Scientist: Our target is an anti-sigma factor antagonist from Streptomyces, or possibly one domain of it: MTGNRPDPEGHTELDVRTGRPTPDSRLITVSGELDRGTRDRFDRVARAVLAERPATVLVELSGTGFIDSSGLTSLINAYRTALQTGVRLALVAPSEPVARILALTGIDQVIDSYPTSGAALHA

The starting binder is a nanobody, numbered sequentially along its chain: EVQLLESGGGLVQPGGSLRLSCAASGFTFSPSVMSWVRQAPGKGPEWVSGIFPDPSLTYYADSVKGRFTISRDNSKNTLYLQMNSLRAEDTAVYYCARIIPSRSGGSKFGLYRGQGTLVTVSS

Computed backbone of the complex, before any changes:
Amino acid sequence: MTGNRPDPEGHTELDVRTGRPTPDSRLITVSGELDRGTRDRFDRVARAVLAERPATVLVELSGTGFIDSSGLTSLINAYRTALQTGVRLALVAPSEPVARILALTGIDQVIDSYPTSGAALHA
Amino acid sequence: EVQLLESGGGLVQPGGSLRLSCAASGFTFSPSVMSWVRQAPGKGPEWVSGIFPDPSLTYYADSVKGRFTISRDNSKNTLYLQMNSLRAEDTAVYYCARIIPSRSGGSKFGLYRGQGTLVTVSS
């Protein structure tokens, strides 16, 4: 890197919280930027939640303002693990920038997405 | 500077085959999710296929599943689309594509694509 104004080396911290909206479902709420520098936090939480083998896992993305190829890889890996273990995984309320990336990359044709957790649970 | 250079298009009869190539530069290719997108005359863009950094992870639009195969060679920074059993409705300009990240829902957001290569399927 030869530029006179290097980018700060820190990344926005990713907040990943879990919940249980119904007895047989888990909710993962992701806020911030899901990228190469932050995906490990998501991957760790998703692994733990999926290991419980609930009937349904929802990944709520309304607070996620950015996702790159590394973040997309984390989402698809969670989806693949869910399929292999009989867990239904769906996305909830992706922010406008994330929803656009999901549509342009076709990932929204692979992983179902819903506007609310309620809609996802009633599907 | 990101560059994507598509090639391999042409005129082919229904039932024929073509292999498209995309030479990539100006970004880190091997960890990127890559896609093919097409645009038929008078229509909006249509996502065709995607591939993850793990080349065994491929996914397809229903309209091409079983007929098209996406692949990549990370050592050559090249993406491919093998198109078999071509139909008139496959006629389009085909684009190699990569996401354009925009942090925190920034003002610009989309998919970077090259100039495309024309595929015409006609008797």

How does it sit on the target?

Colleague: In the binder's CDR1, Val33 lies against the target's Ser69 and Leu72. In CDR2, Phe52 covers target Thr73 and Ile76, and Leu57 rests on target Arg80. Binder Tyr59 and the framework's Trp47 both hydrogen-bond to the backbone of target Thr105. From CDR3, Ile99, Phe109 and Leu111 meet a largely nonpolar helical surface, while Arg103 forms salt bridges with target Glu33 and Asp35. All structures and outcomes here come from computational prediction, not from an assay.

Scientist: Consider Ser107→Asp in the binder's CDR3. Does it raise, lower, or preserve binding?

Colleague: Raises it, the prediction says. Neither side chain has a lasting contact with the target. Elsewhere, binder Tyr59 gains packing against target Thr105, and binder Ile99 trades target Ile101 for Leu104, but these shifts don't clearly explain the gain. This mutant becomes the working design.

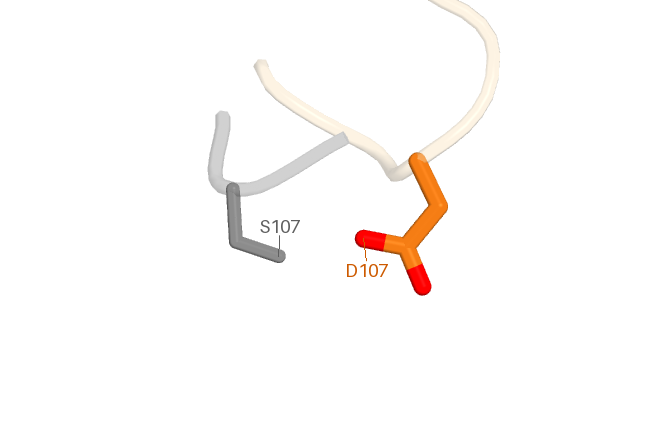
Ser107→Asp, with the old side chain in gray and the new in orange; target residues, blue in close-ups, are too distant to appear here. Dashes in these pictures mark polar contacts in a single prediction; only those that persist from model to model count as bonds in the text.

Scientist: How would you rate Leu57→Thr in CDR2?

Colleague: Harmful to predicted binding. Threonine still touches target Arg80 and even adds a hydrogen bond to it. Leucine's larger nonpolar surface may suit the arginine's hydrocarbon stem better, and an exposed hydrogen bond often earns little because water competes for it.

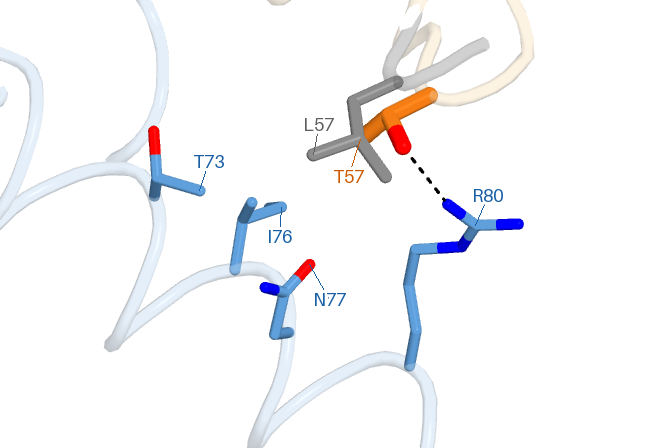
Leu57→Thr, with target Thr73, Ile76, Asn77 and Arg80.

Scientist: Is binding worse or better with Arg103→Lys in CDR3?

Colleague: Neither; it's predicted to be about unchanged. Lysine loses the salt bridge to target Asp35 but keeps the one to Glu33 and still lies against Phe66. A long, positive side chain seems sufficient here. The working design keeps arginine.

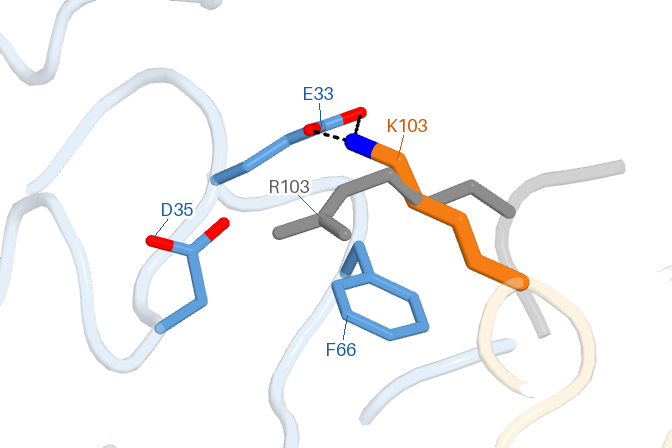
Arg103→Lys, with target Glu33, Asp35 and Phe66.

Scientist: Would the Leu57→Arg mutant bind less well than the working design?

Colleague: Yes, far less well, by the prediction. Leucine leans on target Arg80, and putting another positive charge there could cause repulsion. That is tentative, because the mutant's placement is too uncertain to say what the new arginine touches.

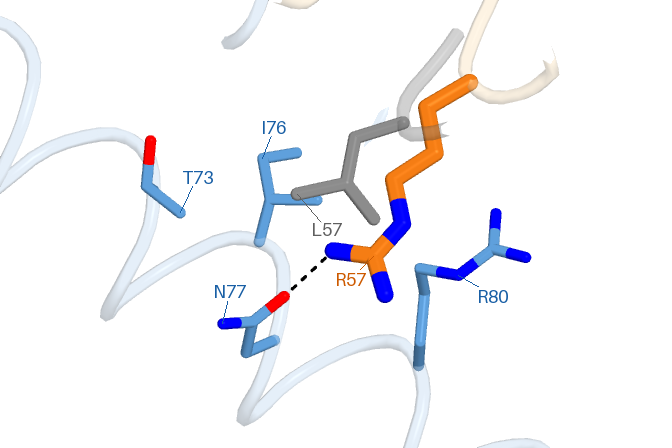
Leu57→Arg, with target Thr73, Ile76, Asn77 and Arg80.

Scientist: Any binding penalty from Phe52→Ser in CDR2?

Colleague: Yes, a large computed penalty. The ring covers target Leu72, Thr73, Ile76 and Ile107, whereas serine holds on to none of them, and several other binder contacts shift. A small polar group probably leaves this hydrophobic patch poorly filled.

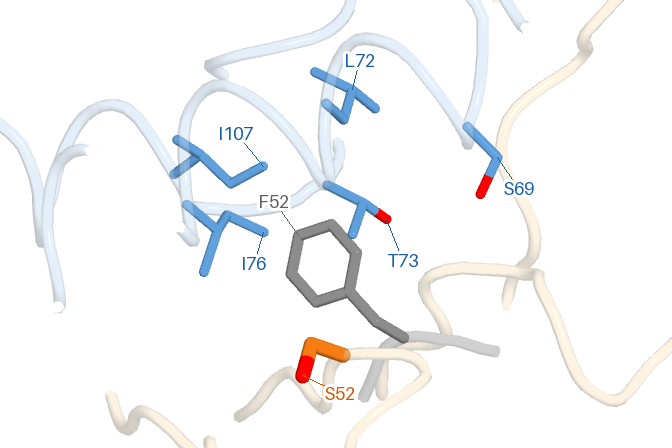
Phe52→Ser, with target Ser69, Leu72, Thr73, Ile76 and Ile107.

Scientist: Would swapping the working design for the Val33→Leu mutant improve our hit?

Colleague: Yes, a predicted improvement. In CDR1, valine touches target Ser69, while leucine reaches Leu72 and Thr105 instead. Its extra length may bring nonpolar surface closer to those two helical residues. Leu33 is carried forward.

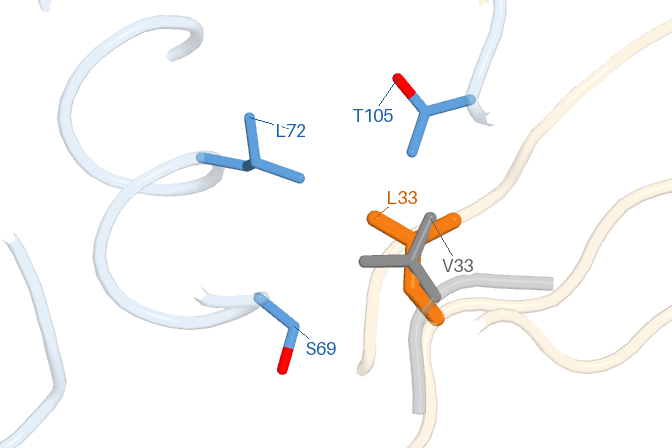
Val33→Leu, with target Ser69, Leu72 and Thr105.

Scientist: Take Gly105→Ala in the binder's CDR3. Does it raise, lower, or preserve binding?

Colleague: Preserves it, as modelled. Glycine makes a backbone hydrogen bond to target Arg100, and alanine has no persistent contact, so that bond appears dispensable. Glycine stays.

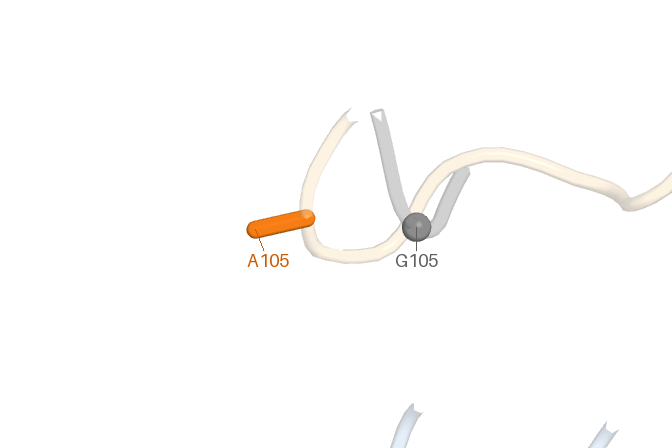
Gly105→Ala, with no target residue near enough to show.

Scientist: How does the binder's Phe109→Tyr rate, also in CDR3?

Colleague: Beneficial, according to the prediction. Phenylalanine lies against target Arg100, Ile101 and Leu104. Tyrosine keeps target Ile101, exchanges the others for Phe66 and Pro97, and hydrogen-bonds to the backbone of Ile67. Binder Pro101 loses its contact with target Ile101. The added hydroxyl plausibly anchors the ring against the target's loop, and Tyr109 joins the working design.

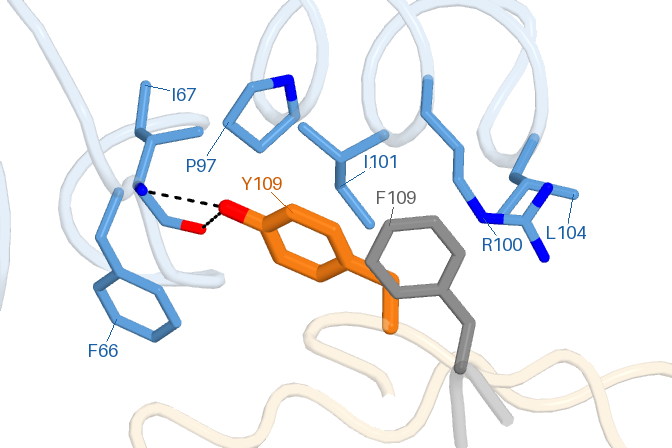
Phe109→Tyr, with target Phe66, Ile67, Pro97, Arg100, Ile101 and Leu104.

Scientist: Is binding worse or better with Leu57→Gly?

Colleague: Far worse, in the prediction. Glycine only grazes target Arg80, where leucine makes a steady contact. As with threonine, lost nonpolar surface is a likely cause, and glycine may also loosen CDR2.

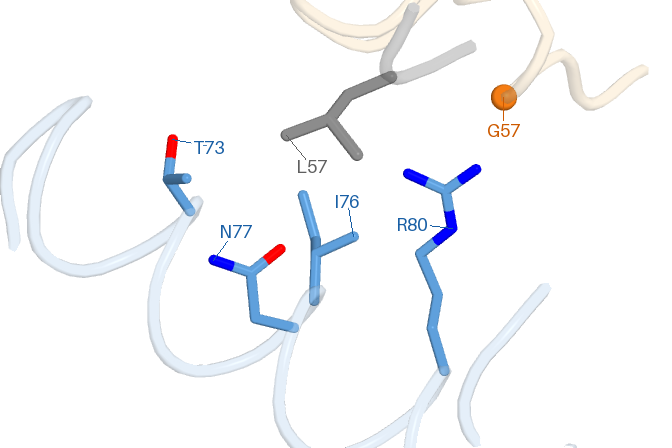
Leu57→Gly, with target Thr73, Ile76, Asn77 and Arg80.

Scientist: Would the Arg103→Tyr mutant bind less well than the working design?

Colleague: Yes, it's expected to bind less well. The salt bridges to target Glu33 and Asp35 disappear, along with the contact on Phe66, and tyrosine finds no stable partner. Since lysine is tolerated, positive charge probably matters beside this acidic loop.

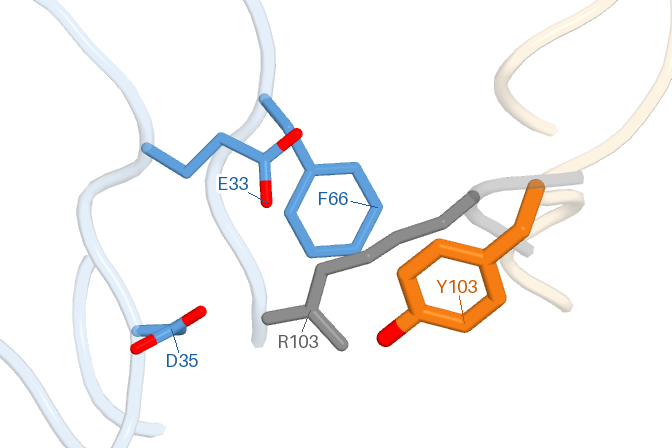
Arg103→Tyr, with target Glu33, Asp35 and Phe66.

Scientist: Any binding penalty from Leu111→Tyr in CDR3?

Colleague: None predicted, and no bonus either. Both side chains rest on target Leu104, and the larger ring picks up no further partner. The working design retains leucine.

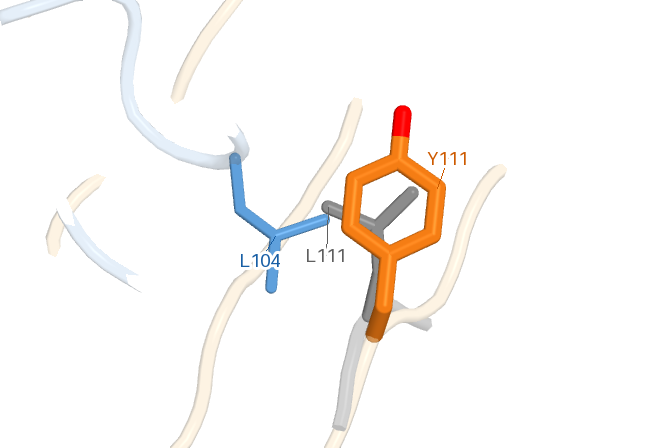
Leu111→Tyr, with target Leu104.

Scientist: Would adopting Ile99→Val in CDR3 improve our hit?

Colleague: No, it's computed to be a lateral change. Valine is one carbon smaller but touches the same target residues, Ile101, Leu104 and Thr105, so that carbon seems to add little. Isoleucine remains.

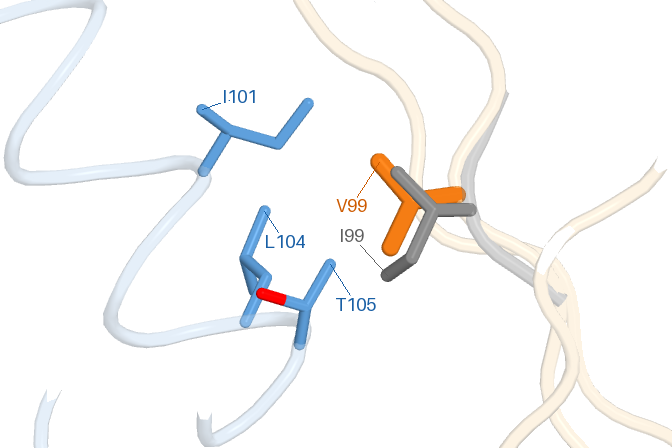
Ile99→Val, with target Ile101, Leu104 and Thr105.

Scientist: Consider Tyr59→Arg in CDR2. What does that substitution do to binding?

Colleague: It lowers predicted binding sharply. Tyrosine hydrogen-bonds to the backbone of target Thr105 and lies across Thr105, Gly106, Ile107 and Val110. Arginine loses the bond, touches only target Ile76 and Val110, and brings its charge near target Arg80. Binder Leu33 also shifts from target Thr105 to Ser69. The missing bond, reduced packing and repulsion may all contribute.

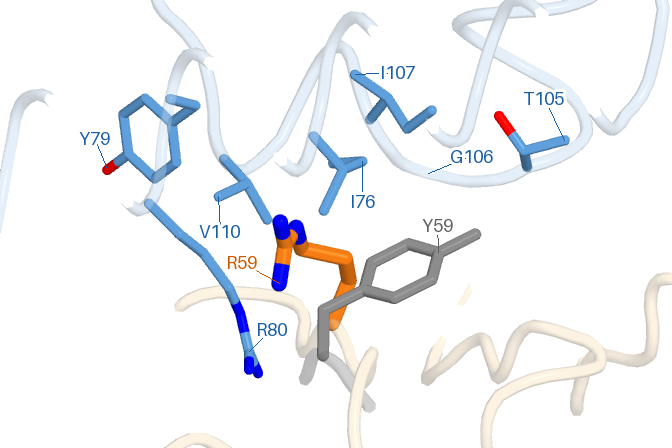
Tyr59→Arg, with target residues including Ile76, Arg80, Thr105 and Val110.

Scientist: How would you rate Ser102→Ile in CDR3?

Colleague: Harmful, as computed. Serine just brushes target Phe66, isoleucine makes no lasting contact, and binder Leu33 gains one with target Leu72. The contacts don't explain this loss.

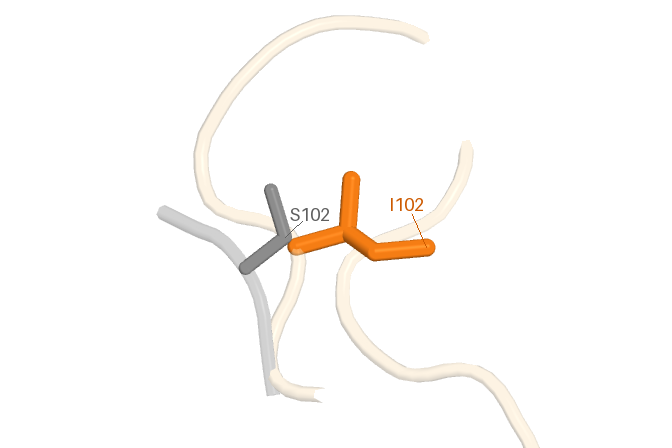
Ser102→Ile, with no target residue close enough to appear.

Scientist: Is binding worse or better with Phe52→Leu?

Colleague: Neither; the modelled binding is about the same. Leucine keeps target Thr73 and Ile76 but gives up Leu72, which binder Leu33 picks up. Set beside the serine mutant, this suggests that hydrophobic bulk matters more here than an aromatic ring. Phenylalanine stays.

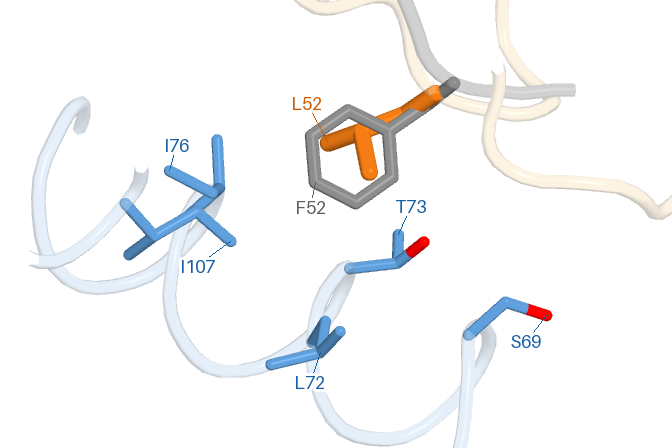
Phe52→Leu, with target Ser69, Leu72, Thr73, Ile76 and Ile107.

Scientist: Would the mutant with Pro101→Phe in CDR3 bind less well than the working design?

Colleague: No, it's predicted to bind better. Proline touches only target Phe66, whereas phenylalanine spreads over target Ile67, Asp68, Ser69, Leu72 and Ile101. The ring probably fills space between the target's loop and helices, outweighing the contact binder Ile99 loses with target Leu104. Phe101 is carried forward.

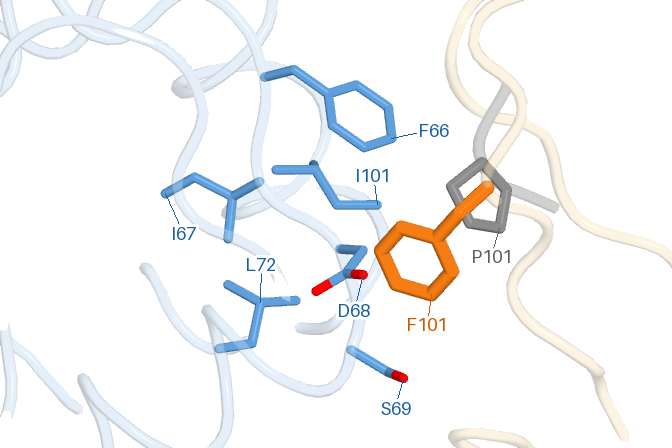
Pro101→Phe, with target Phe66, Ile67, Asp68, Ser69, Leu72 and Ile101.

Scientist: Any binding penalty from Gly110→Ala in the binder's CDR3?

Colleague: None is expected, nor any bonus. Either residue only skims target Leu104. Binder Ile99 regains its contact with that leucine, to no evident benefit, so glycine is retained.

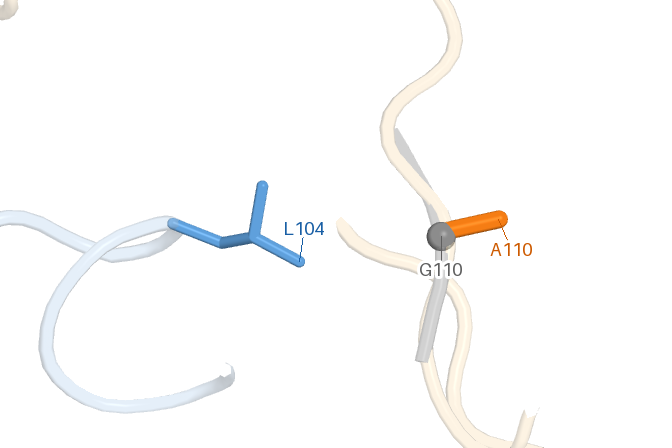
Gly110→Ala, with target Leu104.

Scientist: Which design comes out best overall?

Colleague: The one combining Val33→Leu, Pro101→Phe, Ser107→Asp and Phe109→Tyr. Its predicted binding is far better than the starting design's, and its interface is modelled with confidence.

Its sequence is: EVQLLESGGGLVQPGGSLRLSCAASGFTFSPSLMSWVRQAPGKGPEWVSGIFPDPSLTYYADSVKGRFTISRDNSKNTLYLQMNSLRAEDTAVYYCARIIFSRSGGDKYGLYRGQGTLVTVSS

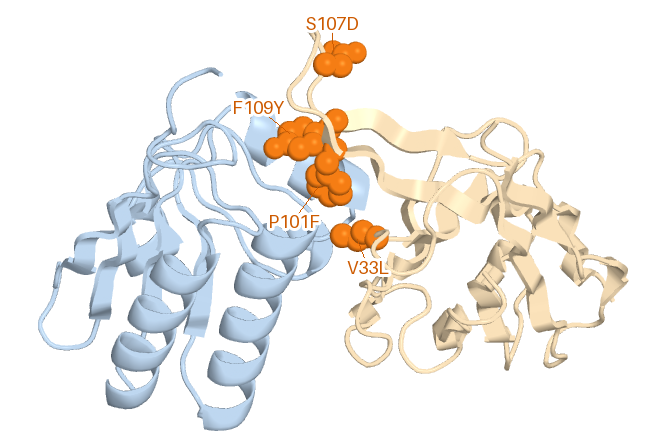
The final complex, with the target in pale blue, the binder in pale orange and the side chains that differ from the start as orange spheres.

Scientist: So what does this target want from a binder?

Colleague: The predictions favor nonpolar coverage of its helices, supported by hydrogen bonds to its backbone. On the binder, that means leucine at 33 and 57, phenylalanine at 101, and a sizeable hydrophobic residue at 52, either phenylalanine or leucine. Tyrosines at 59 and 109 combine packing with bonds to the backbone of target Thr105 and Ile67, respectively. Binder Trp47 makes a similar contact, though no mutant tests it.

They also favor arginine or lysine at binder position 103, facing the target's acidic loop, and aspartate at binder position 107, for reasons the contacts leave unclear. Binder positions 99, 105, 110 and 111 accept the substitutions tried without gaining from them.

The changes to avoid in the binder, on these predictions, are small or polar replacements at 52 and 57, arginine at 57 or 59 near target Arg80, uncharged tyrosine at 103, and isoleucine at 102.